Scientist: The target is a DUF3261 domain-containing protein from Chitinibacteraceae.

Target sequence: MLEVSAFGPLAQSELLTLTAGEHVVAFTARVESDGETLRVVAITPTGQRLFSITRQGNQLITEPGPLWPAQMPLAAVWRDFEMTHARANAQLGADWRRIEQNGGEEWWFRQQRQAQIVREDGKITLIRPEYQLSIEVLPE

Starting binder: MEELKKVMKLILSKVKESGEFTEEEKKAIKSLFESGDPEDVKKVIEILFKKGESKLAFQVFIVLIN

Predicted starting complex, target first:
Amino acid sequence: MLEVSAFGPLAQSELLTLTAGEHVVAFTARVESDGETLRVVAITPTGQRLFSITRQGNQLITEPGPLWPAQMPLAAVWRDFEMTHARANAQLGADWRRIEQNGGEEWWFRQQRQAQIVREDGKITLIRPEYQLSIEVLPE
Amino acid sequence: MEELKKVMKLILSKVKESGEFTEEEKKAIKSLFESGDPEDVKKVIEILFKKGESKLAFQVFIVLIN
């Protein structure tokens, strides 16, 4: 698990678009970090809280909302956040590799590719076998 | 509700094709979808993940939170 400093200080709202098969949903997240503590709060368009994640030191504190299924661990959501938000100079943990590609990167754990990331025109697209997640920073 | 019915039809078709589900599981999935209760839709997601149908599980999740 990356150190909180790997994401730098942040204060931004993001539009997230989740796609699986022919189905698509958008939701928003507020991301705030002072470089020591980081918090993500995700909300549906109707204002319903999907989840909250807090990083403090080495701790990962997860708070699923009422609609969040138990079989989708928020630790996996945090891993998606790490791959999409880690700065280029982030110190990776043991067994992790980040292979830079034109327009993005691949993330590997112990010789197994975990995800592909495409970065284009201010949009980050995370590609997993089961879904895609697009992220755009919203204007202030 | 119409979007949930469309996803239900797709999932039931996939379930019939896979052979990984018992008749009891097929009936349970259908019954849970027909209730329309968000807690029952979450149970369908659980069943799909347990059977290795993660992509379908994410599709149901997208409909649940839409």

All structures and changes in binding here come from computation, not experiment.

The first candidate has I62->L and I65->L. Binder I62 touches target L18, T19, A20 and H23 through V25, while I65 touches target V25, L50 and L67. What happens?

Colleague: It is predicted to bind far worse, so the starting binder remains the template, the best design so far. The leucines lose target V24, L50 and L67, suggesting that branching near the backbone, as in isoleucine, fits better.

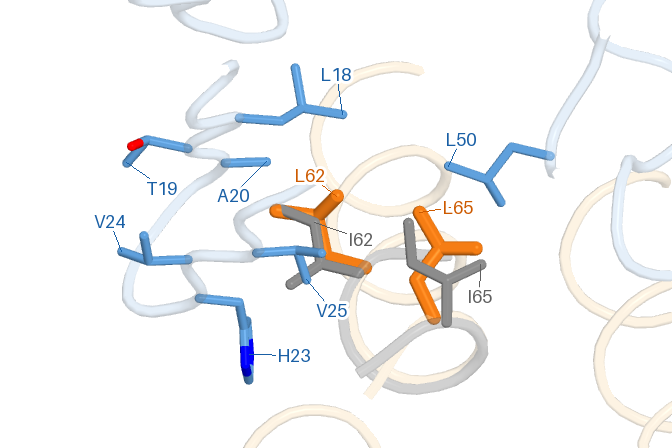
I62->L and I65->L near target L18, V24, V25 and L50, with old side chains gray, new ones orange and target residues blue. Only one of the repeated predictions is pictured each time, with dashes for its possible hydrogen bonds; only those that persist from model to model count as bonds in the text.

Scientist: What about E46->H, K55->T and F61->I? On the target, E46 hydrogen-bonds to Q71, K55 touches E130, and F61 meets L18, W68, P69 and M72.

Colleague: Predicted binding is much worse. No reliable bound arrangement emerges, so contacts cannot explain why.

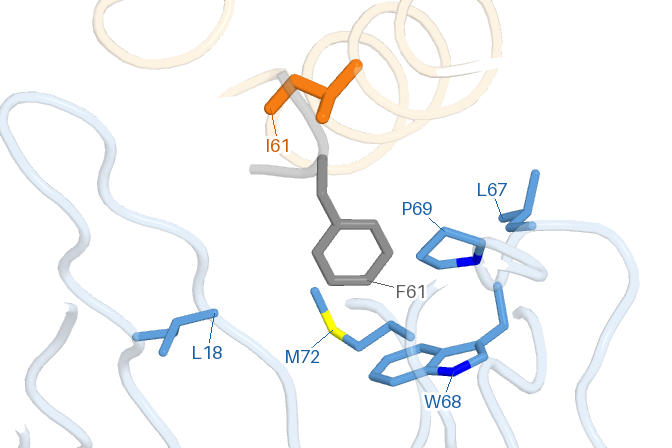
F61->I beside target L18, W68, P69 and M72.

Scientist: And F61->I with I62->F, changing the neighbors that cover target W68 and V24, respectively?

Colleague: The pair is predicted to be strongly deleterious. Its placement is uncertain, but moving the ring one position along apparently cannot replace the original packing.

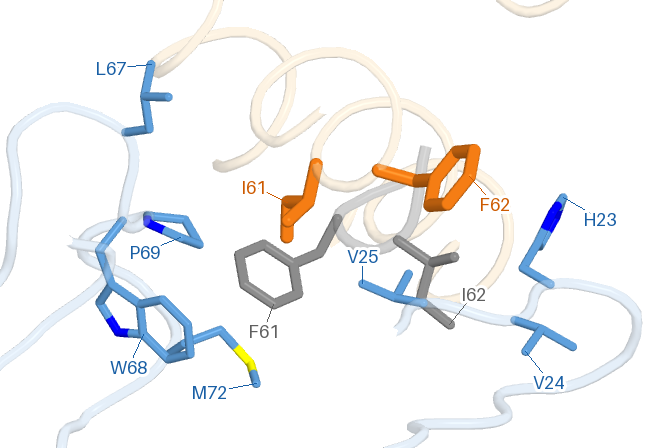
I62->F and F61->I near target H23, V25, W68 and M72.

Scientist: Next come I47->K, F58->W and N66->Q. I47 has no steady target contact, F58 touches target M72, E130 and Y131, and N66 touches target V25.

Colleague: This candidate is predicted to bind better and becomes the template. The larger W58 also reaches target L18, Q66 hydrogen-bonds to the target's V24 backbone, and binder S54 gains a hydrogen bond to target E130. Any of these could contribute.

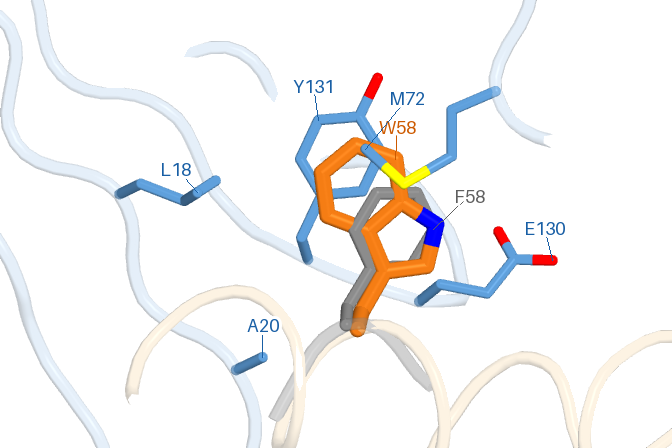
F58->W among target L18, M72, E130 and Y131.

Scientist: How about I45->L and Q59->F? I45 rests on target P69, and Q59 on target A20, G21 and H23.

Colleague: It is predicted to bind much worse, with no dependable model of the complex. A bulky ring might suit that target turn poorly, though the leucine could also be responsible.

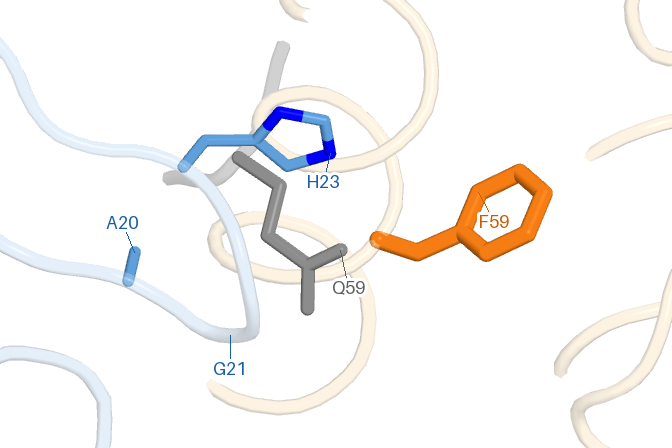
Q59->F overlaid on the template's pose, near target A20, G21 and H23.

Scientist: And I45->V with I62->V, at target P69 and the stretch from L18 to V25?

Colleague: That is predicted to be beneficial, and both valines join the template. V45 keeps target P69, and V62 keeps target L18 and H23 through V25 while releasing T19 and A20. Target H23 gains a hydrogen bond from binder E3 and contact with binder V63, so smaller side chains may let the helices settle closer.

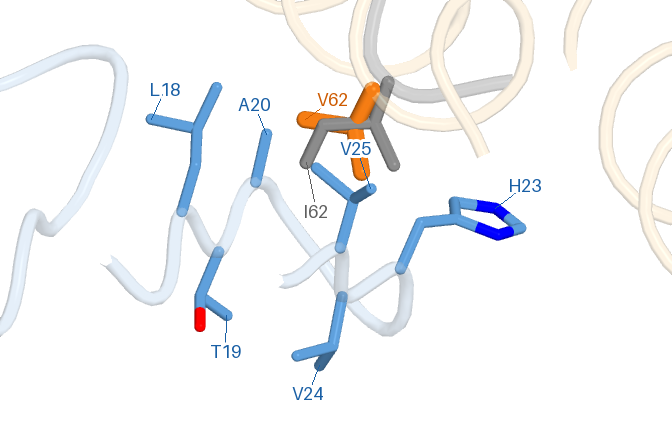
I62->V against target L18, H23, V24 and V25.

Scientist: Now S13->K, K50->A and S54->K. S13 has no stable target partner, K50 grazes target Q71, and S54 hydrogen-bonds to target E130.

Colleague: This one is predicted to bind worse. K54 touches target E130 without hydrogen bonding, despite their opposite charges, and neither K13 nor A50 engages the target. Binder E3 also loses its bond to target H23, which may add to the cost.

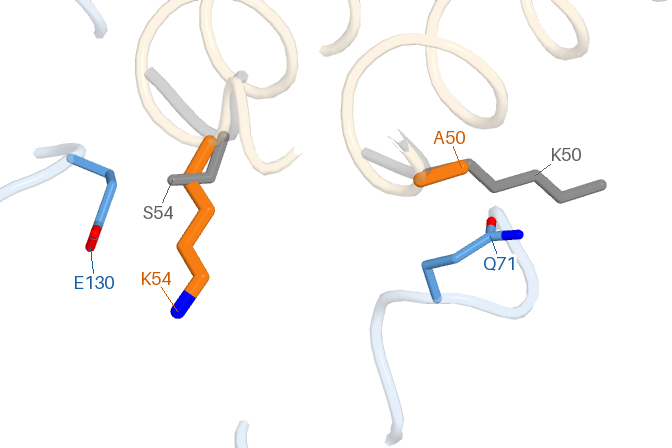
S54->K and K50->A near target Q71 and E130.

Scientist: What of E46->Q, F49->W and F61->V? E46 now touches target P69 and Q71, F49 touches target Q71 and M72, and F61 fills the patch around target W68.

Colleague: They are predicted to be highly deleterious. Q46 loses target P69, W49 trades target Q71 for P73, and V61 only brushes its patch. Valine is probably too short, although the other substitutions may matter.

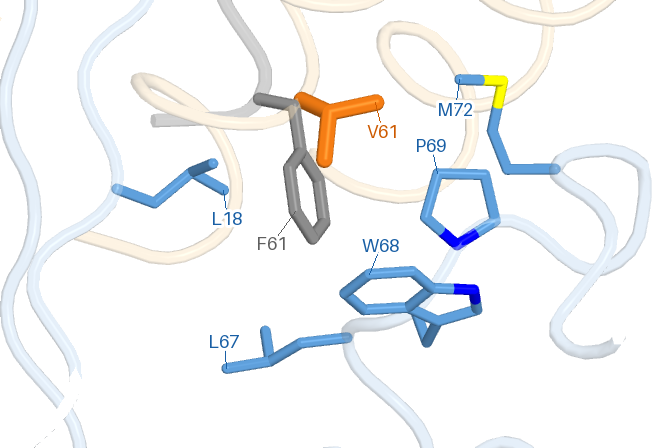
F61->V facing target L18, W68, P69 and M72.

Scientist: Suppose F49->E joins K55->L, where the old residues meet target Q71 and M72, and target E130, respectively.

Colleague: Binding is predicted to be far worse, and no trustworthy placement results. Putting charge beside methionine while removing a positive charge beside glutamate plausibly mismatches both sites.

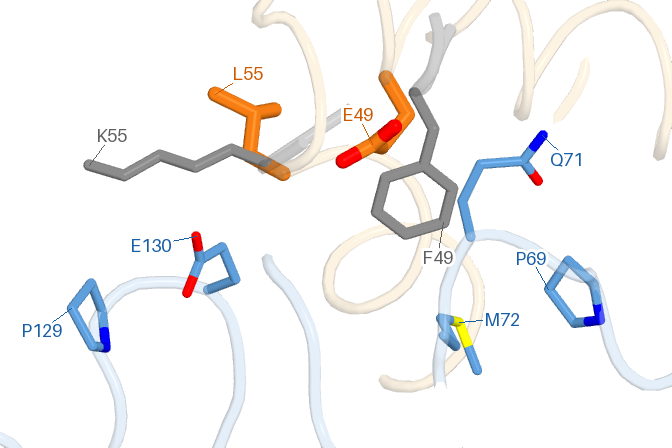
F49->E and K55->L overlaid on the template's pose, near target Q71, M72 and E130.

Scientist: Then P38->Y, S54->Y and K55->S? P38 skims target L67, while S54 and K55 both engage target E130.

Colleague: The candidate is predicted to bind much worse. Y38 rests against target L67, but Y54 lacks the hydrogen bond to target E130, and S55 hardly reaches it. Disturbing both partners of that glutamate may outweigh the added packing.

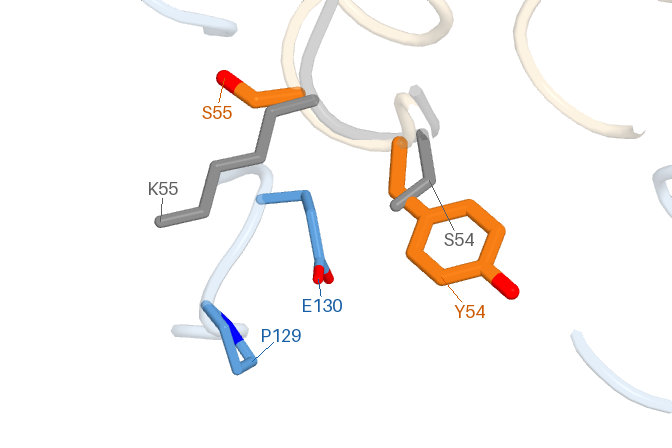
S54->Y and K55->S beside target P129 and E130.

Scientist: Consider E3->D, Q59->N and F61->L. E3 and Q59 both contact target H23, and F61 spans target L18 and the W68 loop.

Colleague: These are predicted to be severely deleterious. Each side chain shrinks and might fall short of its partners, but the modelled complex is too uncertain to tell.

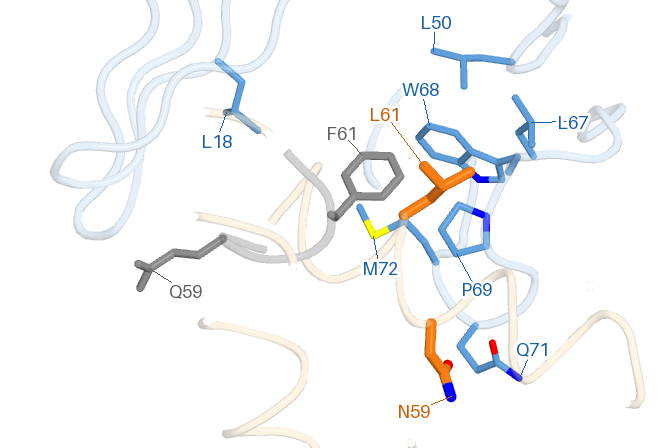
F61->L and Q59->N with target L18, W68, P69 and M72.

Scientist: What about I11->V, W58->F and Q59->E? I11 lacks steady target contact, W58 touches target L18, M72, E130 and Y131, and Q59 touches target A20, G21 and H23.

Colleague: The combination is predicted to be roughly neutral, so the template stays. F58 loses target L18, E59 loses target H23, and binder S54 loses its hydrogen bond to target E130. None of those contacts seems indispensable, though a new bond from binder E46 to the target's A70 backbone may compensate.

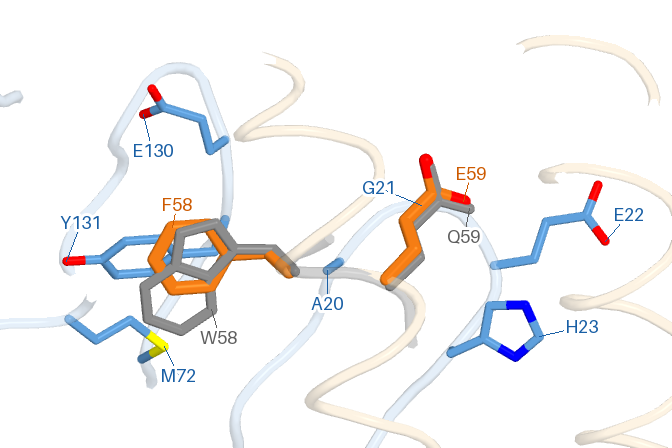
W58->F and Q59->E near target A20, H23, M72 and Y131.

Scientist: And W58->F with E46->Q and Q59->L? The old residues lie against target Y131, Q71 and the G21 turn, respectively.

Colleague: That is predicted to bind far worse, without a credible bound arrangement. Since F58 is tolerated elsewhere, suspicion falls on the lost charge at 46 or the hydrophobic residue at 59.

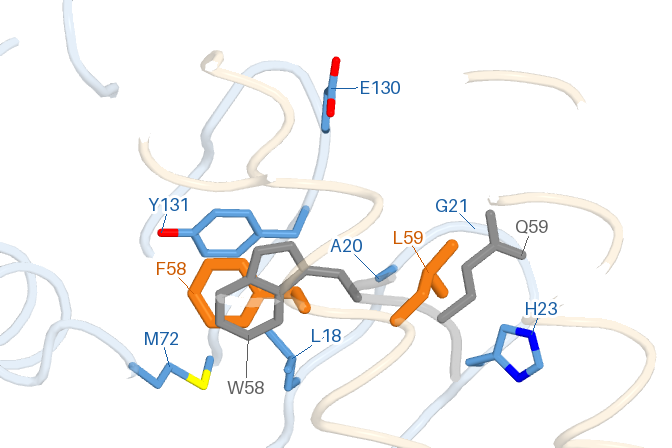
W58->F and Q59->L near target A20, G21, M72 and Y131.

Scientist: Next are V7->Y, V62->L and Q66->R. V7 touches target H23, V62 covers target L18 and H23 through V25, and Q66 bonds to the target's V24 backbone.

Colleague: The predicted effect is strongly deleterious. Y7 still touches target H23, whose hydrogen bond passes from binder E3 to R66. Both L62 and R66 lose target V24. As with the earlier leucine at 62, binder F61 loses target L18, hinting that this shape disrupts neighboring packing.

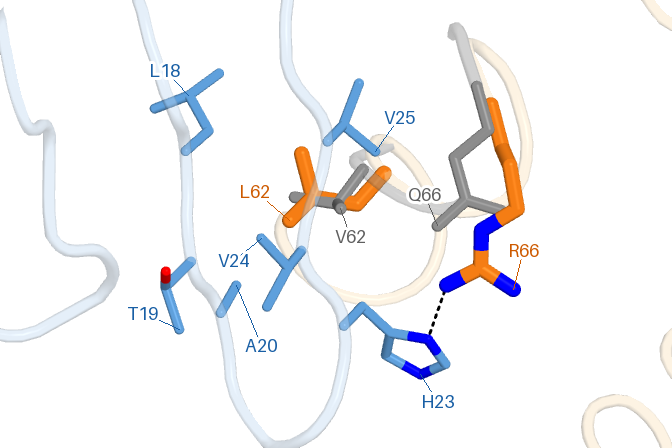
V62->L and Q66->R along target L18, H23, V24 and V25.

Scientist: How do K55->N, F61->L and V63->T fare? The originals touch target E130, the W68 patch and H23, respectively.

Colleague: Much worse binding is predicted. The binder cannot be placed reliably, so loss of the aromatic ring is only one possible cause.

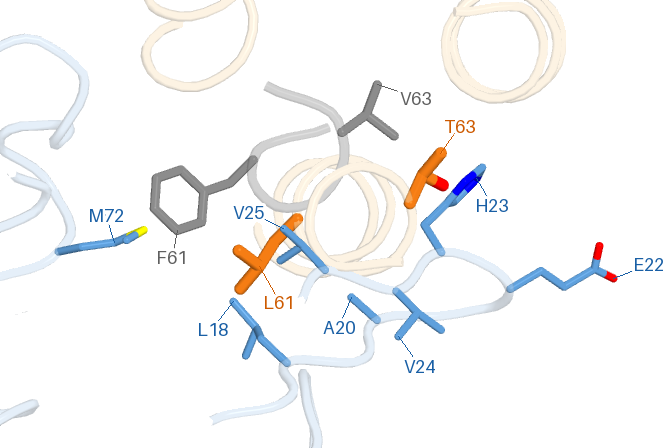
F61->L and V63->T overlaid on the template's pose, near target L18, H23 and M72.

Scientist: And K6->R with K42->F? K6 grazes target H23, while K42 touches target L67 and hydrogen-bonds to the target's P66 backbone.

Colleague: This pair is predicted to bind far worse. R6 brushes target E22, and F42 spreads over target L67, W68 and P69 but cannot make the hydrogen bond. That polar link may be worth more than extra hydrophobic contact.

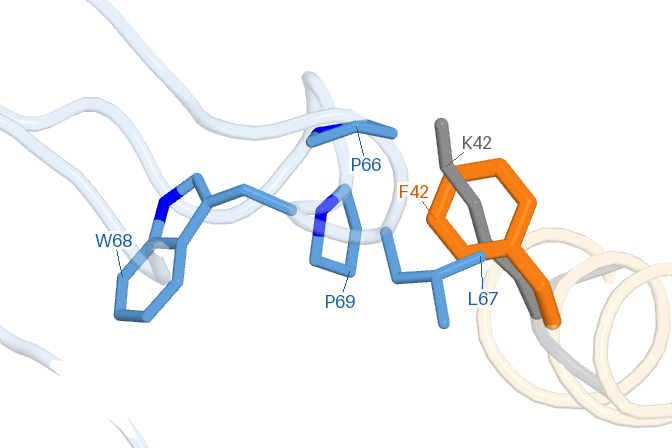
K42->F beside target P66, L67, W68 and P69.

Scientist: What about E46->I, S54->A and F61->M? E46 meets target P69 and Q71, S54 bonds to target E130, and F61 sits against the target's W68 patch.

Colleague: Together they are predicted to be highly deleterious, leaving no clear bound structure. Flexible methionine may replace a flat ring poorly, but polar side chains disappear too.

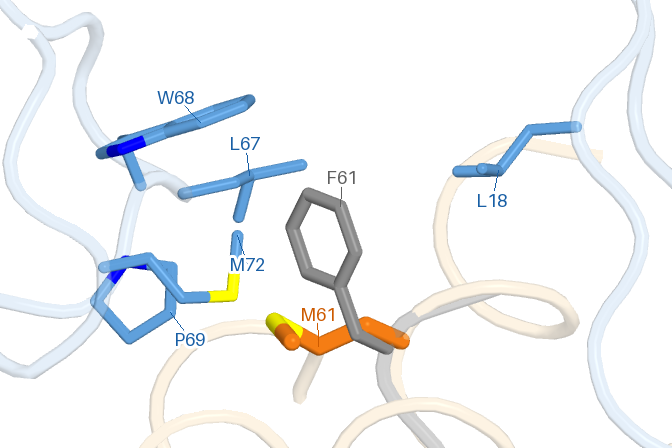
F61->M overlaid on the template's pose, near target L18, W68, P69 and M72.

Scientist: And K50->Q, W58->Y and L64->I? K50 skims target Q71, W58 touches target L18, M72, E130 and Y131, and L64 rests on target L67.

Colleague: It is predicted to bind worse. Q50 still skims target Q71, Y58 misses target L18, and I64 scarcely reaches target L67. Similar losses occur in the neutral candidate, so they don't fully explain this.

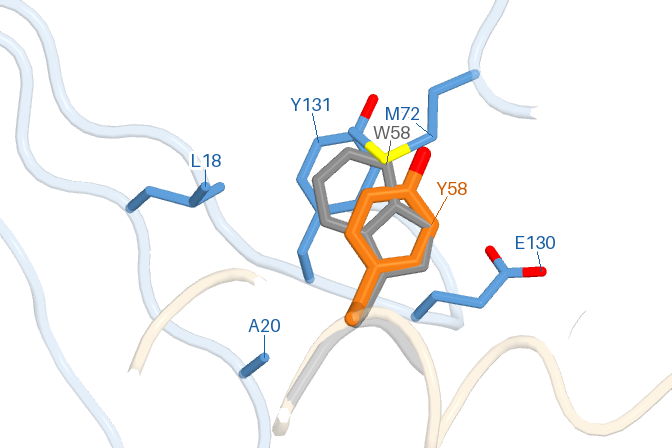
W58->Y among target L18, M72, E130 and Y131.

Scientist: Which design comes out best overall?

Colleague: The template carrying I45->V, I47->K, F58->W, I62->V and N66->Q, which is predicted to bind far better than the start, with a confidently modelled interface.

Final binder: MEELKKVMKLILSKVKESGEFTEEEKKAIKSLFESGDPEDVKKVVEKLFKKGESKLAWQVFVVLIQ

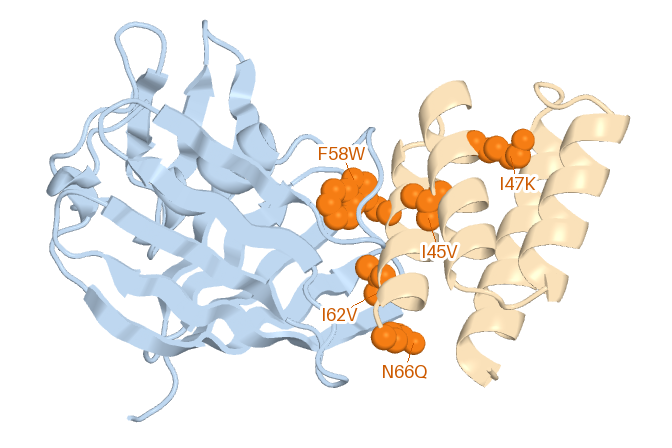
The final complex, with the target pale blue, the binder pale orange and side chains that differ from the start as orange spheres.

Scientist: So what does this target want from a binder?

Colleague: The predictions favor a hydrophobic face on the binder's fourth helix, bridging the target's L18 and V25 strands and its W68 loop. That means phenylalanine at binder position 61, tryptophan or phenylalanine at 58, valine or isoleucine at 62, and isoleucine at 65, supported by V45 and F49 on the third helix.

Around that face, they favor polar binder residues: K42 and Q66 bonding to the target backbone, E46 beside target Q71, S54 and K55 beside target E130, E3 at target H23, and glutamine or glutamate at 59.

They disfavor nonaromatic residues at 61, leucine or phenylalanine at 62, bulk at 54, and hydrophobic replacements at 42 or 59. Every candidate combines substitutions, so each preference for a single position remains an inference.